A protein surface that mixes charged and hydrophobic groups poses a problem of exchange: a binder must cover the greasy patches while making up for the water it strips from polar atoms. Here that surface belongs to Sjogrens syndrome scleroderma autoantigen 1 from Ignicoccus, possibly a single domain of it, and the binder is a nanobody of 126 residues. All structures and binding effects described here are computed, and none is measured.

Target sequence: MVDVVKRAAELLKEGAVMLPETCPLCGSPLYKLKDGRIVCPIHGEIRKITSRREETEIKVDNTLDDLINAILEKVIDFTSKIPKATKLEADELNIWLSNLEKAIEIRRKLSISKNES

Starting nanobody: QVQLVESGGGPVEAGGSLRLSCAASGRTSSIYAMAWFRQAPGKEREFLSVLNFAYDSTSIADSVKGRFTMSRDPAKITVYLQMNGLKPEDTAVYYCAAESASYFKYRGIVYIKYDWGQGTQVTVSS

Predicted complex (target, then binder):
């Protein structure tokens, strides 16, 4: 359990300013950092979507997250089969692990691109 | 896309009441709050009230506390603003807003999107 009061105190000691606005997910007061970022003590940075381009990027991120989770569920289903897996089942697992690796790499590339802009 | 449609505005005599409604349609699944604002001619847009759907809680601006009440339709993404004891200084265009959030835990980022309605005119005569 994150201690909101302790985390907020750390932000204030580092020069953050408490704002009247609150986090949409937990209701904690928001803090403006010296570098201009607005953060929730629990959930991290708050960013406003200001363009259709940003909306599209969020859709892509959400879709990749859903895809990765779905692939993980498929891989988890194979875990109970490993002791007695047939060759066909082992080959299918390799395909899903490859799909997982690809999806994670795509997400990594998109994350790096966003951070550099 | 989220589309917001306000209704219920119009002329009213001082001391009267109006009930505004705002219906959200389209991609509404990530809306966590809806709010009412107003803008009188020559003034900045003023916050009036917000309803958080996750906690079913409301907050209302001091300037209208006791006169205005915000509520929602639990079956739809629709909110209401009940305005009682109306005064000429309440004359303004009233706007509905929706706030949507997407949480990216791995990045520690909450993305917020704001959508606005086109507004409905309220005119309070003395």

Numbering runs sequentially along each chain and follows no antibody scheme. Each candidate is made from, and compared with, the best design so far, called the reference. The first reference is the starting nanobody, which cannot be placed reliably on the target.

## Candidate 1: position 110

Threonine goes in place of Val110 in CDR3, the binder's third binding loop. Without a dependable pose, the valine has no known partners. The replacement appears to be neutral for predicted binding. Trading a methyl for a hydroxyl leaves the placement uncertain, and valine stays.

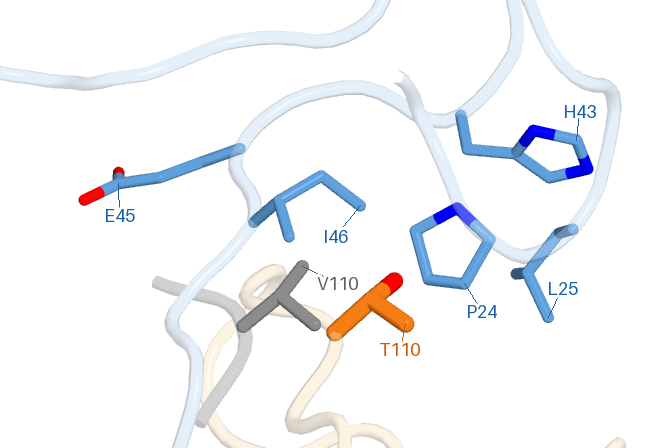
Threonine (orange) in place of Val110 (gray), with target residues in blue, including Leu25, His43 and Ile46. In every panel, a dashed line is a polar contact in that particular model; the text goes by what most predictions agree on, which may be fewer bonds.

## Candidate 2: position 109

Next door in the binder, aspartate goes in place of Ile109, whose contacts are also unknown. The predicted effect on binding is detrimental. A hydrocarbon side chain has become a charged one, but neither design offers a trustworthy structure to explain the loss. Isoleucine remains.

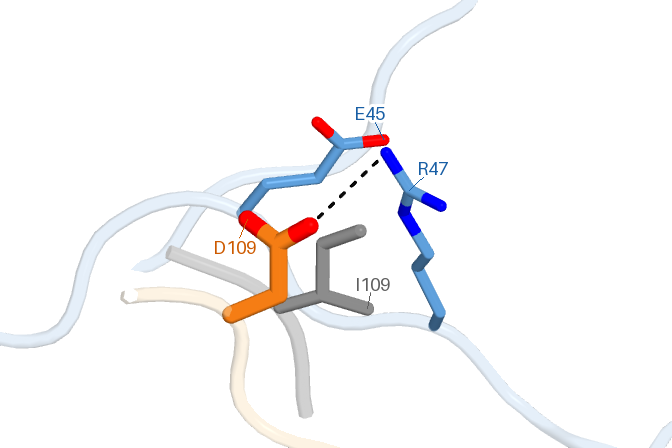
Aspartate in place of Ile109, with target Glu45 and Arg47.

## Candidate 3: position 109

Histidine now goes in place of the same unplaced Ile109. With this polar ring, the binder may well bind less avidly, according to the prediction. Again no reliable contacts emerge to supply a reason, and the reference stands.

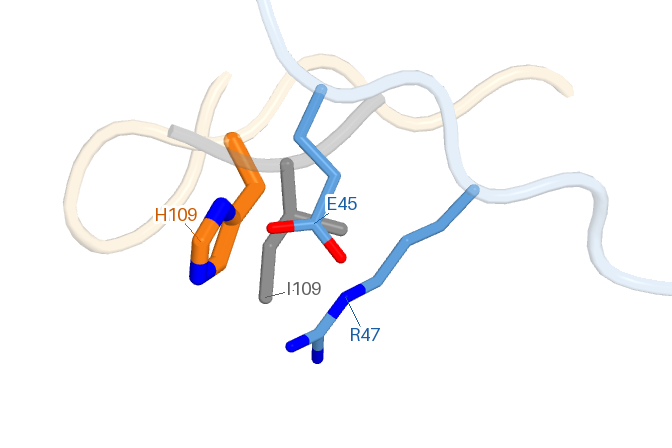
Histidine in place of Ile109, with target Glu45 and Arg47.

## Candidate 4: positions 108 and 109

The binder receives asparagine in place of Gly108 and arginine in place of Ile109, neither of which has assignable partners. Following these replacements, it is expected to bind about as tightly as the reference. The pose is still unresolved, and two small effects cannot be told from two that cancel. Neither replacement is kept.

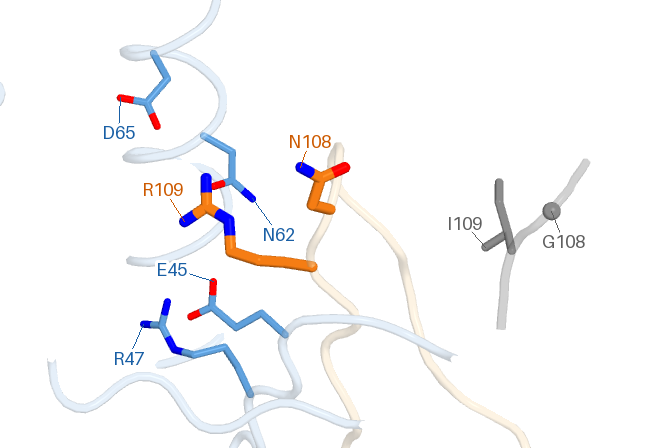
Asparagine in place of Gly108 and arginine in place of Ile109, with the old binder overlaid on the new pose beside target Glu45, Arg47, Asn62 and Asp65.

## Candidate 5: positions 101 and 108

CDR3 receives glycine in place of Ala101 and arginine in place of Gly108, both without known contacts. Introducing the pair raises predicted affinity, and this candidate becomes the reference.

A credible pose now appears. In it, binder Gly101 makes no steady contact, and Arg108 only grazes target Glu45, so direct contacts do not explain the gain. Moving a flexible glycine may change the shapes open to the loop, but this comparison cannot credit either replacement alone.

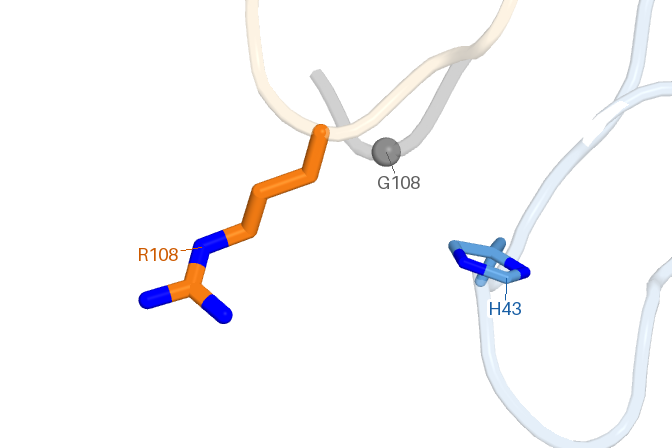
Arginine in place of Gly108, with target His43.

## Candidate 6: position 104

Asparagine goes in place of Phe104, a CDR3 residue whose ring rests against target Ile49 and Ile58. The modelled interaction is reinforced, and the replacement is carried forward.

The pose shifts, and Asn104 hydrogen bonds to Asn62 and Asp65 on a target helix. Binder Tyr32 and Tyr55 come to lie against target Leu25 and Cys26, respectively, while contacts with target Glu21, Thr22 and Thr50 disappear. An amide can both donate and accept hydrogen bonds, which plausibly suits this polar helix, although the wider rearrangement may contribute too.

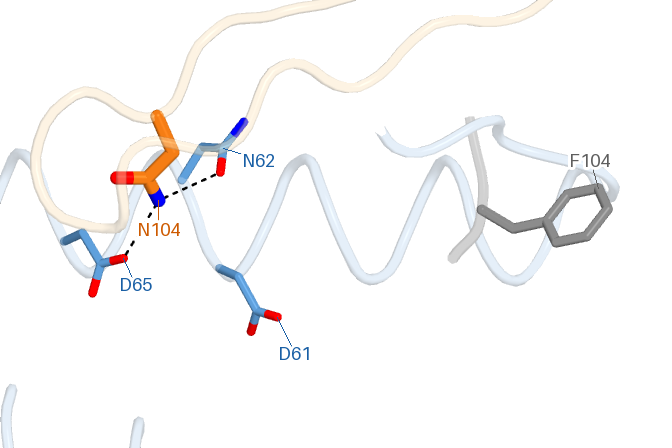
Asparagine in place of Phe104, with the old binder overlaid on the new pose beside target Asp61, Asn62 and Asp65.

## Candidate 7: position 109

Glutamate goes in place of binder Ile109, which now leans on Arg47 in a target strand. The replacement appears to compromise predicted binding severely, and it is discarded.

The binder loses its reliable pose altogether. One might expect a salt bridge to the arginine, but that strand also carries Glu45, which could repel an acid. Since aspartate and histidine also fare poorly here, lost hydrophobic packing is a plausible shared cause. Arginine's neutral result says little, as it comes from a paired change in an unplaced binder.

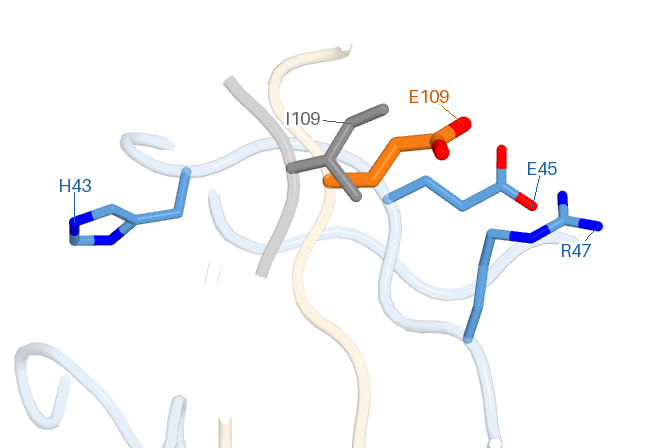
Glutamate in place of Ile109, with target His43, Glu45 and Arg47.

## Candidate 8: position 55

Aspartate goes in place of Tyr55 in CDR2. The tyrosine touches target Leu25 and Cys26 and hydrogen bonds to the Leu25 backbone. The computed effect on binding is neutral. Asp55 finds no lasting partner, and binder Tyr32 and Ser102 lose their respective contacts with target Leu25 and Asn62. These interactions seem to contribute little on balance. The reference keeps its tyrosine.

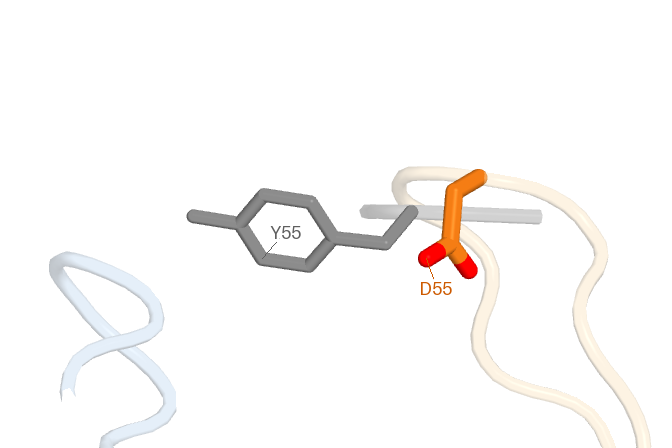
Aspartate in place of Tyr55, with the old binder overlaid on the new pose and no target residue near enough to draw.

## Candidate 9: position 101

Alanine, the starting residue, goes in place of binder Gly101, which has no steady partner. With it, the binder may well bind more avidly in the model, and this becomes the reference.

The methyl group settles against Pro24 in a target loop. It probably adds hydrophobic contact and may also stiffen CDR3. Some contacts made by binder Tyr32, Tyr55 and Ser102 lapse, all of them ones that candidate 8 suggests are dispensable. Glycine at 101 is evidently not needed to sustain the gain of candidate 5.

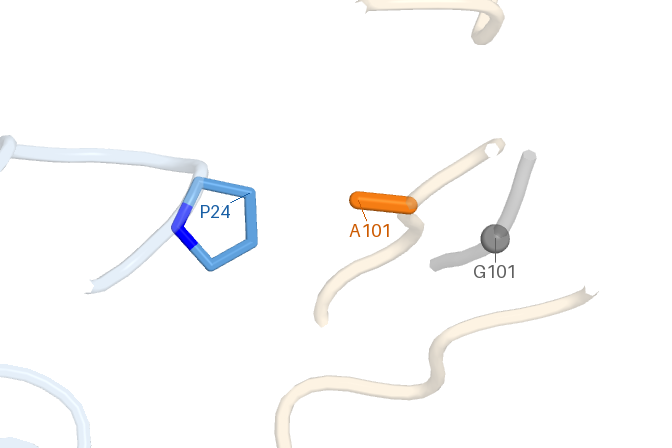
Alanine in place of Gly101, with target Pro24.

## Candidate 10: position 111

Leucine goes in place of Tyr111, a CDR3 residue lying against target Arg47, Ile49 and Ile58. Following this replacement, the binder is predicted to bind less tightly, so tyrosine stays.

Leucine touches the same residues, but a branched side chain may cover them less well than a flat ring. The loop also adjusts: binder Tyr103 loses its hydrogen bond to the target His43 backbone, and binder Asn104 switches from target Asp65 to Asp61.

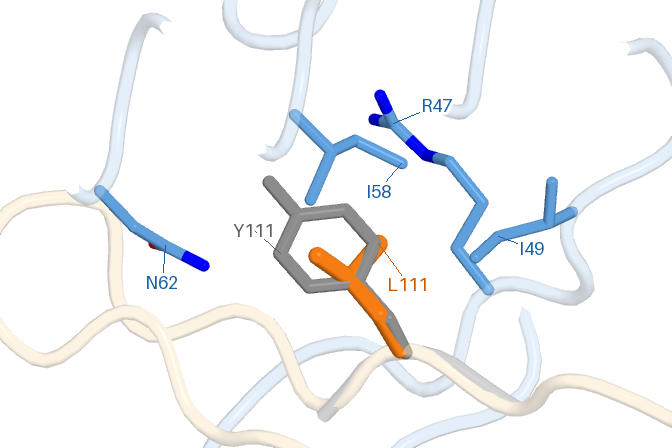
Leucine in place of Tyr111, with target Arg47, Ile49, Ile58 and Asn62.

## Candidate 11: position 108

Asparagine goes in place of binder Arg108. The arginine touches target His43 and Gly44, hydrogen bonds to the Ile42 backbone and pairs its main chain with that of Glu45, but sits near the target's like-charged Arg7. Introducing asparagine keeps predicted affinity about level, and the reference is unchanged.

Of those contacts, only the main-chain bond survives. That bond may be what matters most here, or relief from repulsion may offset the lost contacts.

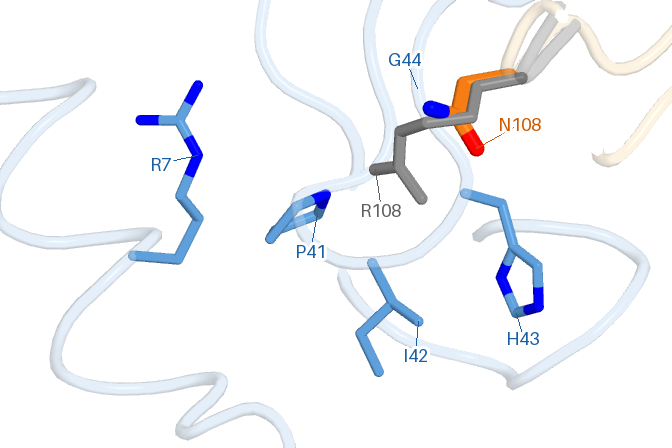
Asparagine in place of Arg108, with target Arg7, Ile42, His43 and Gly44.

## Candidate 12: position 107

Leucine goes in place of binder Arg107, which forms salt bridges with target Asp61 and Asp65 while lying near the target's own Arg107. The modelled interaction is undermined, and arginine is retained.

Leucine instead meets target Ser111, Lys114 and Asn115, and binder Asn104 loses its hold on target Asn62. Pairing with the acidic helix seems worth more than escaping a nearby positive charge.

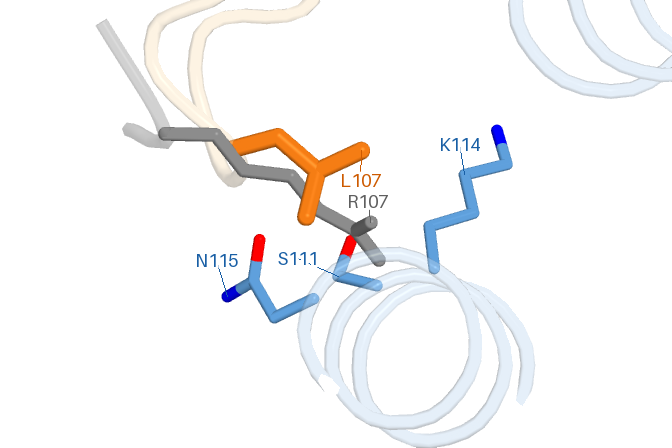
Leucine in place of binder Arg107, with the old binder overlaid on the new pose beside target Ser111, Lys114 and Asn115.

## Candidate 13: position 106

Lysine goes in place of binder Tyr106, whose side chain covers target Asp65 and Asn69. This appears to compromise predicted binding, and it is not adopted.

Lysine hydrogen bonds to target Asn69, but binder Asn104 and Arg107 both lose contacts with the helix, including the Asn104 bond to Asp65. The ring probably helps position its neighbors, a job that extra positive charge does not seem to do even on an acidic surface.

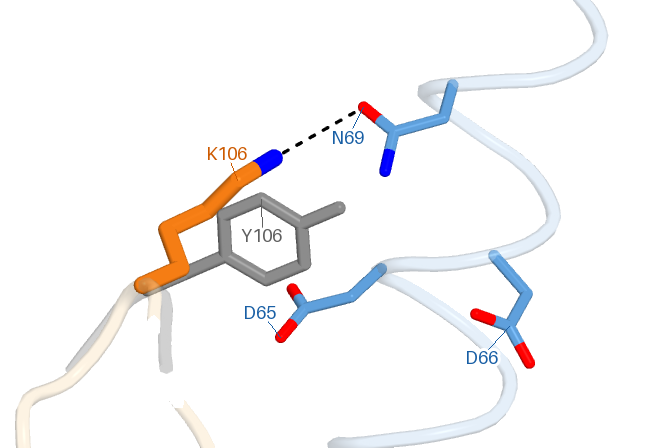
Lysine in place of Tyr106, with target Asp65, Asp66 and Asn69.

## Candidate 14: positions 55 and 111

The binder receives arginine in place of Tyr55 and histidine in place of Tyr111. The first tyrosine now only brushes target Cys26 and Gly27, while the second rests on target Arg47, Ile49 and Ile58. The combined effect on predicted binding is neutral, and neither replacement is kept.

Arg55 scarcely reaches target Gly27. His111 preserves the tyrosine's partners, although binder Tyr103 again loses its hydrogen bond. The contrast with leucine suggests that a flat ring suits position 111, with the caution that the two replacements could compensate for each other.

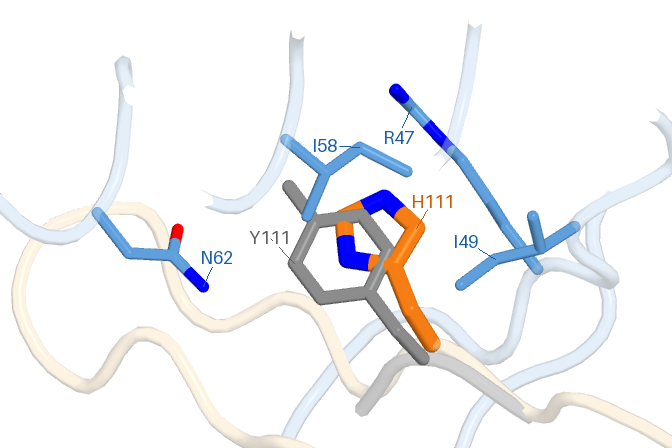
Histidine in place of Tyr111, with target Arg47, Ile49, Ile58 and Asn62.

## Candidate 15: position 32

Aspartate goes in place of Tyr32, a CDR1 residue touching target Pro24. With it, the binder may well bind more avidly, by prediction, and the replacement is kept.

Asp32 still touches the proline. Binder framework residue Phe47 now meets target Pro20 and Glu21, and binder Val50 meets target Thr22. Binder Arg27 is no longer close to the like-charged target Lys59, although binder Arg107 gives up its bridge to target Asp61. The smaller side chain may let the nanobody sit closer to the target loop, since the new acid forms no salt bridge with the target.

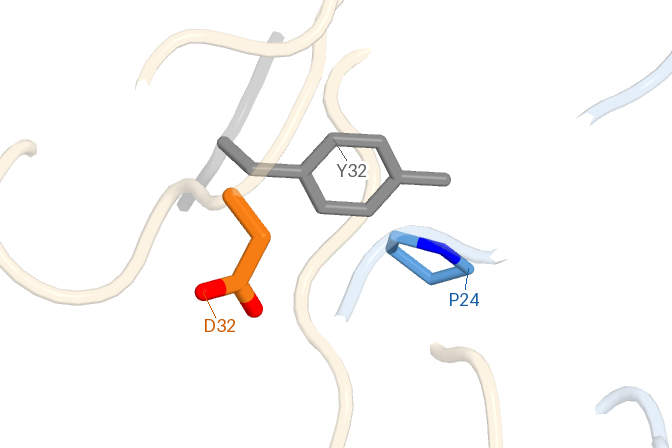
Aspartate in place of Tyr32, with target Pro24.

## What this target wants

Candidate 15 is the best design overall, with a confidently modelled interface and far better predicted binding than the start. It carries aspartate in place of Tyr32, asparagine in place of Phe104 and arginine in place of Gly108.

Final nanobody: QVQLVESGGGPVEAGGSLRLSCAASGRTSSIDAMAWFRQAPGKEREFLSVLNFAYDSTSIADSVKGRFTMSRDPAKITVYLQMNGLKPEDTAVYYCAAESASYNKYRRIVYIKYDWGQGTQVTVSS

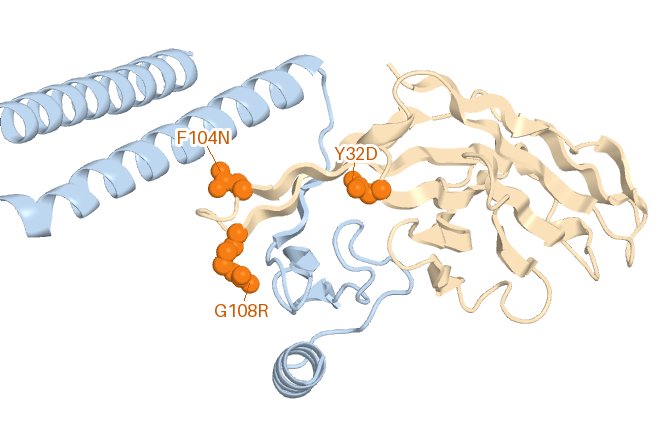
The final complex, with the target pale blue, the binder pale orange and side chains that differ from the start as orange spheres.

The predictions favor an interface carried mainly by CDR3. Binder residues 108, 110 and 112 pair their backbone with the target strand from Glu45 to Ile49, and binder Lys113 bridges to target Glu55. Along that stretch, the binder does best with hydrophobic isoleucine at 109 and, apparently, a flat ring at 111. Facing the acidic helix, the favored set is an amide at 104, tyrosine at 106 and arginine at 107. Beside target Pro24, compact side chains are preferred: alanine at 101 and aspartate at 32.

Binder position 55 tolerates varied chemistry, and 108 accepts asparagine as well as arginine. The predictions argue against leucine at 107 or 111, lysine at 106, histidine at 109 and, most strongly, an acid at 109, however inviting the neighboring target arginine looks.